Antibody Fv variants against an 8-oxo-dGTP diphosphatase

The target, 8-oxo-dGTP diphosphatase from an Oceanospirillaceae bacterium: MTNQRVEVVAAIVVDSEQRILMAQRADWQHQGGKWEFPGGKTEAHETHLQALARELQEEVDLCIDTQACELFQAVHHDYSDKHVSLYFYLVKQFSGVAKGLEGQPLEWVDAQTLSEMVIPEANRPIAEALLAAWPAHQITDQITD

The starting antibody Fv: VH: QVQLQESGPGLVKPSETLSLTCTVSGFSVKDYFNHWVRQAPGKGLEWLGVITGKGDTKYNTPFTSRLTISVDTSKNQFSLKLSSVTAADTAVYYCARQDGSTLDHWGQGTLVTVSS VL: EIVLTQSPDFQSVTPKEKVTITCRASQSVGRFLHWYQQKPDQSPKLLIKHAKTLESGIPSRFSGSGSGTDFTLTINSLEAEDAATYYCQQNQYFPWTFGQGTKLEIK

Co-folded model of the target and the binder:
Amino acid sequence: MTNQRVEVVAAIVVDSEQRILMAQRADWQHQGGKWEFPGGKTEAHETHLQALARELQEEVDLCIDTQACELFQAVHHDYSDKHVSLYFYLVKQFSGVAKGLEGQPLEWVDAQTLSEMVIPEANRPIAEALLAAWPAHQITDQITD
Amino acid sequence: QVQLQESGPGLVKPSETLSLTCTVSGFSVKDYFNHWVRQAPGKGLEWLGVITGKGDTKYNTPFTSRLTISVDTSKNQFSLKLSSVTAADTAVYYCARQDGSTLDHWGQGTLVTVSS
Amino acid sequence: EIVLTQSPDFQSVTPKEKVTITCRASQSVGRFLHWYQQKPDQSPKLLIKHAKTLESGIPSRFSGSGSGTDFTLTINSLEAEDAATYYCQQNQYFPWTFGQGTKLEIK
């Protein structure tokens, strides 16, 4: 079977108040209006962390410390025409003030807001994992392979 | 310093097109989602639709066949056209900016009366 | 479409009283429920975002609570300037919807 493989990197950007950066989608026909983690597809010659740094700088005007990034969780999904792997990285060290460079609204959300947020279904396992870490402000302590 | 101001004709004949422009200052229209909301006299608020800086739109269901929202980034404006109006379209029309998930700044509103 | 039902539609209140306005959603909107104040002949003004977060510049006598389908706006010691119509608004789902409004008048 000639299935296309798509790799997506996404950032769980955590501020000093243990809030997470979310961005509202503008494409109303494809999950428009839902809130998602910043990120995008990898390019053919990029590592995951190179792609993550590029996407955050392009989308939200943040410069991240890639040496401090850690894989939080990966999600794999098989469609009839492609295999999609989403790699979510914890980003705790960054500079800049987040701004939607494509005009997209941004929100820094706490645990309760995230638990009630409408997000793409592919992100639900990640949101659930984050919420499990949150009650003791231990998001950063639940880094797993 | 953030300001939004509605402008356009206050009187529109039935079956014609209502046309309004929102001129913004203190921010670039391309950097925010912007909305139209209306309020019939003595009634509540009704959301009409949203436009992005790139021109992507989402409209409230009853208006999808009559409503067009557009943006002109060079003039720092966004606009509303509502076709085939009736007396039921008489309302104060507001433009508003979305910052984060809420409408943080609103225009003063402009009354549009649909009457023959 | 998410219907927001406010209660009461109208209330005549005495200054310094505690006032409670409720908003019930026809289905869960999570915490994406916001409160606006509209004084006569003025545009709406954001009071509370995400059910409980007070907007900058809003007096601390205002507070909000709730999540899911049931929400409350409270004014802990009513001032004369609080005479206005109050709207809840959800934007968890399109279309964005407002409650029908609650008008407060001073006795």

The site spans several target loops and strands and a helix. The heavy chain gathers around target Trp28 and reaches Gln24, Pro105 and Glu107, while the light chain covers much of the target's stretch from Gln112 to Val118. Both touch target Trp35. Binder residues are marked heavy or light, and numbering is sequential along each chain.

Nothing here is measured in a lab: structures and outcomes alike are computed predictions. Each candidate is built on, and compared with, the best so far, called the working design.

The first candidate has leucine in place of light Gly30. It is predicted to bind far less tightly than the starting design, which is retained. The glycine only grazes target Glu116, and the variant cannot be placed reliably on the target. Leucine may lack room, or the loop may need a backbone shape that glycine allows.

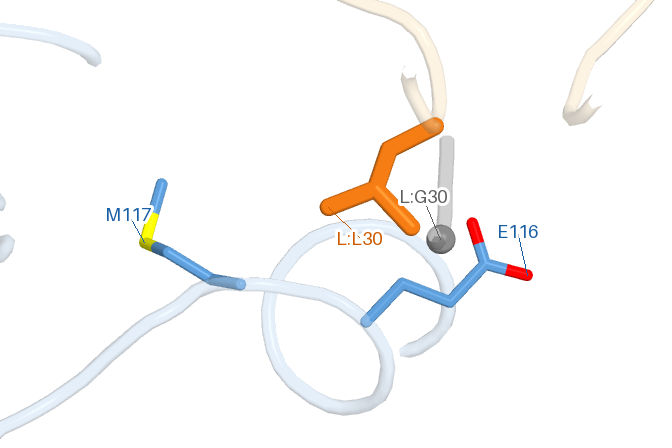
Leucine in place of light Gly30 near target Glu116 and Met117, with the old side chain gray, the new one orange and target residues blue. The close-ups each come from a single predicted structure, whose polar contacts are dashed; the text follows the consensus of the predictions, so the two can differ.

With asparagine in place of heavy Lys58, the binder is expected to grip the target more tightly, and the mutation is kept. Both side chains rest against target Trp28, which may prefer a shorter, uncharged neighbor here. Elsewhere, light Lys49 gains a salt bridge to target Glu107.

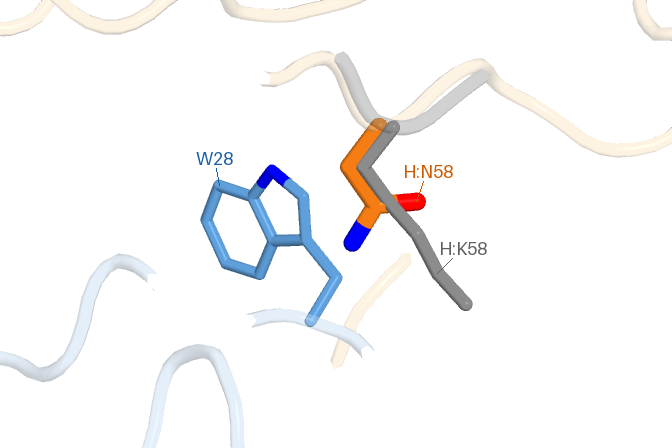
Asparagine in place of heavy Lys58, beside target Trp28.

The next candidate has serine in place of heavy Asp56 and tyrosine in place of light Arg31. Predicted affinity stands above that of the working design, and both mutations carry forward. The aspartate hardly reaches the target, whereas the serine makes a backbone hydrogen bond with target Trp28. The tyrosine gives up arginine's salt bridge to target Glu116 and lies against target Gln112 and Thr113. Either mutation, or both, could be responsible.

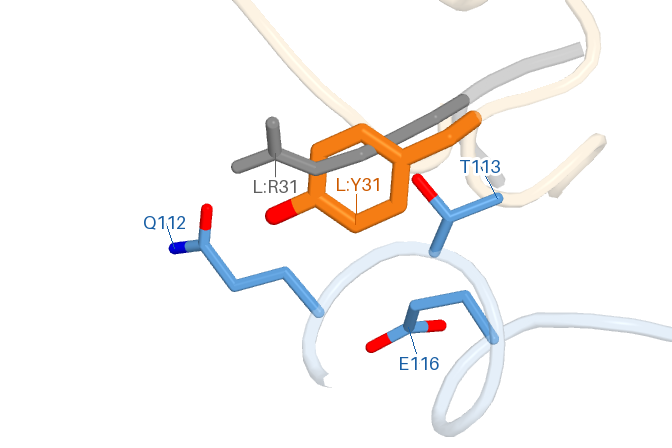
Tyrosine in place of light Arg31, with target Gln112, Thr113 and Glu116.

According to the prediction, glutamine in place of light Tyr31 makes the binder worse at holding the target, so tyrosine stays. Glutamine still meets target Gln112 and Thr113, though light Lys49 loses its salt bridge. A broad ring plausibly covers this helix better than a flexible amide does.

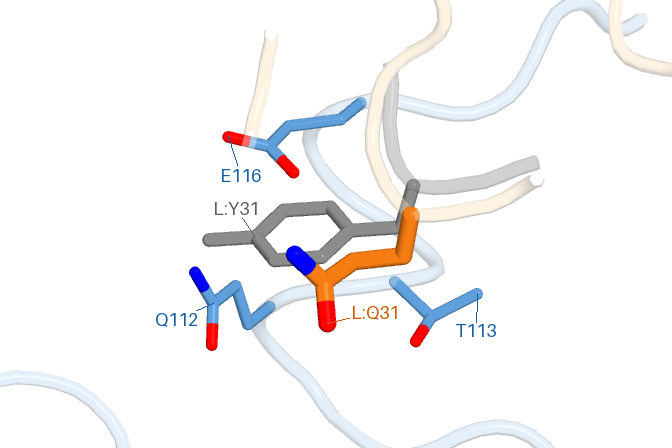
Glutamine in place of light Tyr31, with target Gln112, Thr113 and Glu116.

If the binder acquires leucine in place of heavy Phe33 and phenylalanine in place of light Tyr31, the complex is expected to be less stable. Neither is kept. Heavy Phe33 touches target Gln24, Ala26, Trp28 and Pro105, of which leucine reaches only Pro105. The light phenylalanine preserves tyrosine's contacts and adds target Glu116. The lost heavy chain packing seems the likelier cause, but removing tyrosine's hydroxyl may also matter.

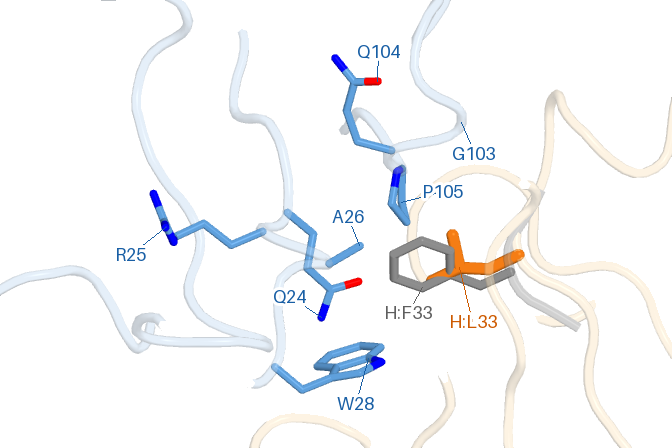
Leucine in place of heavy Phe33, with target Gln24, Ala26, Trp28 and Pro105.

The candidate with tryptophan in place of heavy Phe33 is predicted to bind more tightly and becomes the working design. The larger ring keeps phenylalanine's partners and adds target Arg25, suggesting that it fills the space between target Trp28 and Pro105 more fully. Nearby, heavy Thr57 gains a backbone hydrogen bond to target Trp28, while heavy Thr52 loses contact with that residue.

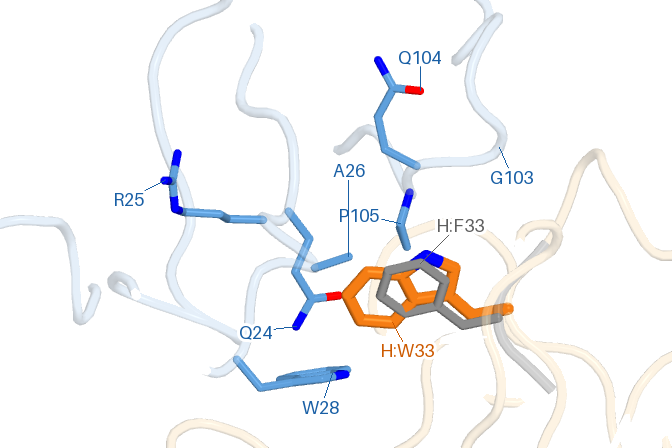
Tryptophan in place of heavy Phe33, with target Gln24, Arg25, Ala26, Trp28 and Pro105.

With tyrosine in place of heavy Lys30 and isoleucine in place of heavy Gly100, the binder is expected to grip far less tightly, and both are dropped. The lysine skims target Glu102 and Gly103, and the glycine skims target Trp35 and Pro105 through Glu107. No dependable arrangement emerges for the variant. A branched side chain may crowd the glycine's position, but the two effects cannot be separated.

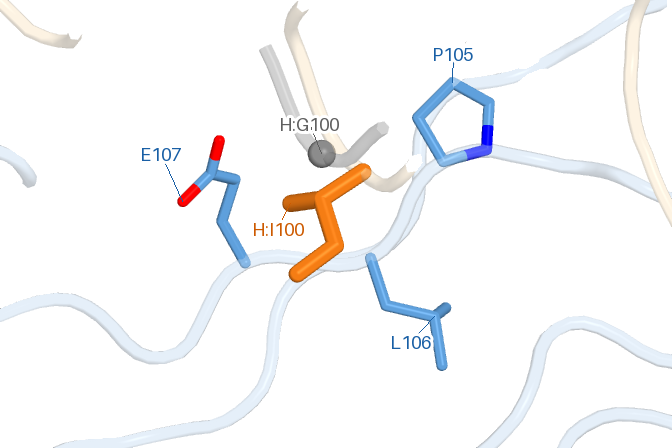
Isoleucine in place of heavy Gly100, with target Pro105, Leu106 and Glu107.

With histidine in place of heavy Asn58, computed affinity stands about level with that of the working design, which keeps asparagine. Both lean on target Trp28, consistent with a place for compact, largely neutral side chains. A new salt bridge between heavy Lys54 and target Glu102 brings no evident net benefit.

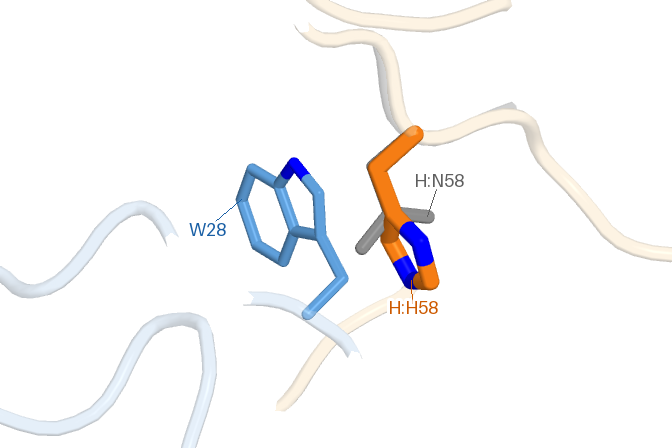
Histidine in place of heavy Asn58, beside target Trp28.

Tyrosine in place of heavy Ser56, together with leucine in place of light Tyr31, is predicted to make the binder worse at holding the target. The pair is set aside. The heavy tyrosine trades serine's hydrogen bond to target Trp28 for packing along target Ala26 through Trp28. The leucine still touches the helix but cannot make the hydrogen bond that light Tyr31 now forms with target Gln112. Neither mutation can be blamed alone.

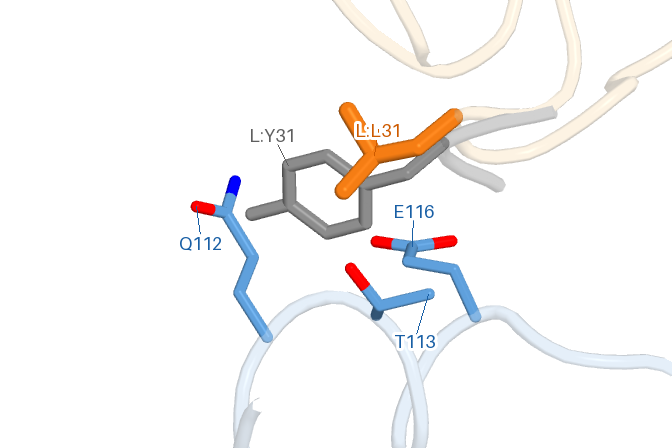
Leucine in place of light Tyr31, with target Gln112, Thr113 and Glu116.

Given phenylalanine in place of light Gln92, the modelled complex is far less stable, so glutamine remains. Glutamine hydrogen-bonds to the backbone of target Glu116 and Val118. Phenylalanine sits against target Glu116 and Met117 but has no polar group to replace those bonds, which probably explains much of the loss.

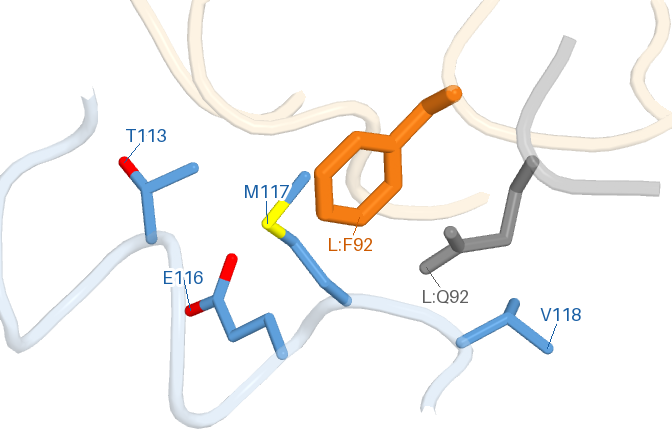
Phenylalanine in place of light Gln92, with target Thr113, Glu116, Met117 and Val118.

The candidate with histidine in place of heavy Ser101 is predicted to bind far less tightly and is not adopted. Histidine retains serine's contact with target Trp35 and its backbone hydrogen bond to target Glu107, even adding a bond to that glutamate, so its own contacts do not explain the result. However, light Phe32 parts from target Trp35 and light Lys49 loses its salt bridge, hinting that the ring displaces its neighbors.

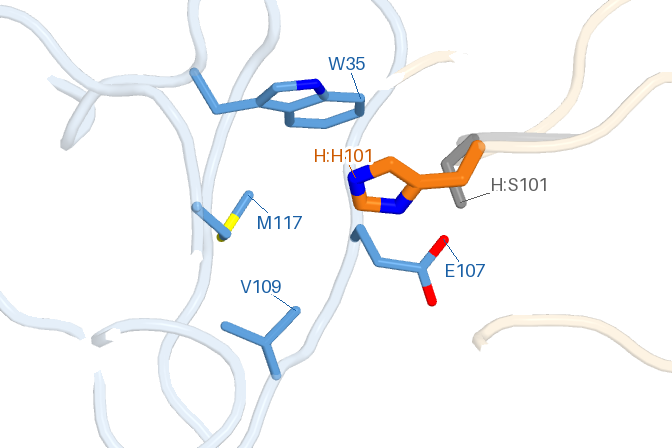
Histidine in place of heavy Ser101, with target Trp35, Glu107, Val109 and Met117.

With histidine in place of light Lys49, a framework residue, the binder is expected to grip about as tightly as before. Lysine stays. The salt bridge to target Glu107 disappears and histidine finds no lasting contact, but heavy Ser101 and light His50 gain hydrogen bonds to that glutamate, which may compensate.

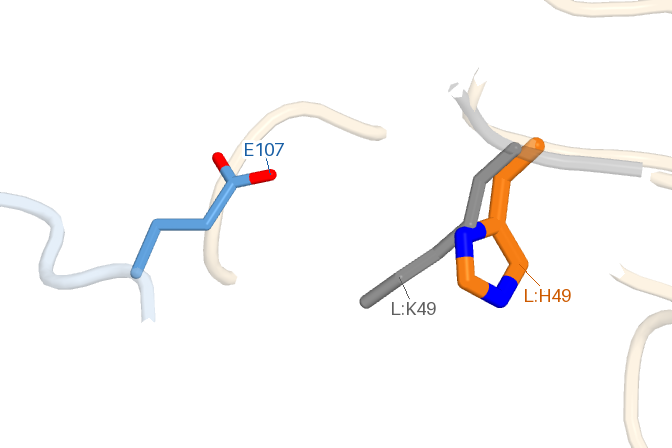
Histidine in place of light Lys49, with target Glu107.

With leucine in place of heavy Ser56, predicted affinity is roughly level with that of the working design, which is unchanged. Leucine exchanges the hydrogen bond to target Trp28 for contact with target Ala26, so that bond appears replaceable.

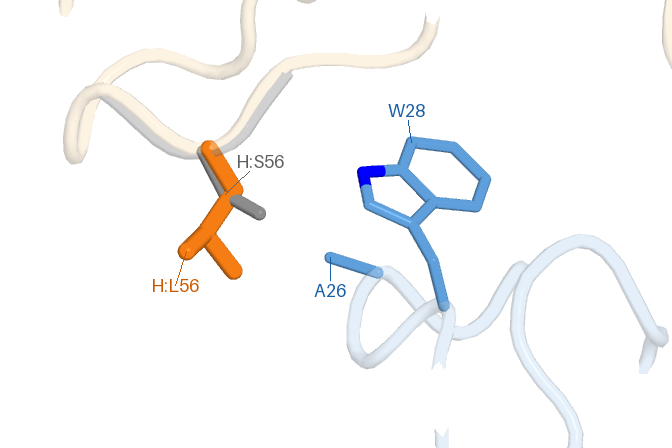
Leucine in place of heavy Ser56, with target Ala26 and Trp28.

According to the prediction, tyrosine in place of light Gln92 leaves the binder worse at holding the target, and glutamine is retained. Tyrosine keeps a hydrogen bond to the target backbone at Glu116 but loses the one at Val118, and light Tyr93 shifts from target Val118 to target Gln31. The surviving bond may be why tyrosine costs less than phenylalanine.

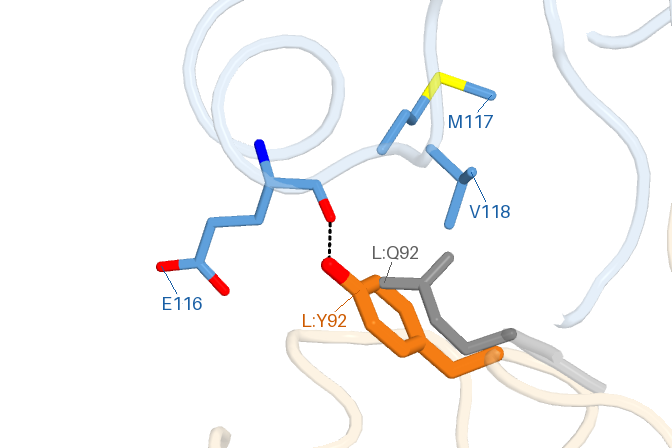
Tyrosine in place of light Gln92, with target Glu116, Met117 and Val118.

The best design of the series carries heavy Trp33, Ser56 and Asn58 with light Tyr31. Its interface is modelled with confidence, and it is predicted to bind far more tightly than the start.

Its sequence: VH: QVQLQESGPGLVKPSETLSLTCTVSGFSVKDYWNHWVRQAPGKGLEWLGVITGKGSTNYNTPFTSRLTISVDTSKNQFSLKLSSVTAADTAVYYCARQDGSTLDHWGQGTLVTVSS VL: EIVLTQSPDFQSVTPKEKVTITCRASQSVGYFLHWYQQKPDQSPKLLIKHAKTLESGIPSRFSGSGSGTDFTLTINSLEAEDAATYYCQQNQYFPWTFGQGTKLEIK

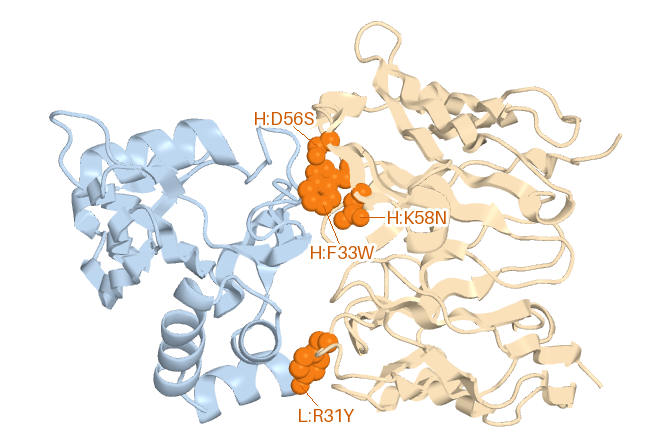
The whole final complex, with the target pale blue, the binder pale orange and side chains that differ from the start as orange spheres.

Against this target, the predictions favor a large aromatic at heavy 33, with tryptophan the best tried, spanning target Gln24, Arg25, Ala26, Trp28 and Pro105. They also favor tyrosine at light 31 against the target helix, and glutamine at light 92 to hydrogen-bond with the backbone of target Glu116 and Val118. Beside target Trp28, heavy 58 does better with asparagine or histidine than with lysine. Heavy 56 accepts serine or leucine, and light 49 lysine or histidine.

The predictions disfavor aromatic replacements at light 92 and added bulk at light Gly30 or heavy Ser101. Heavy Gly100 is probably best left small too, although that rests only on a paired mutation.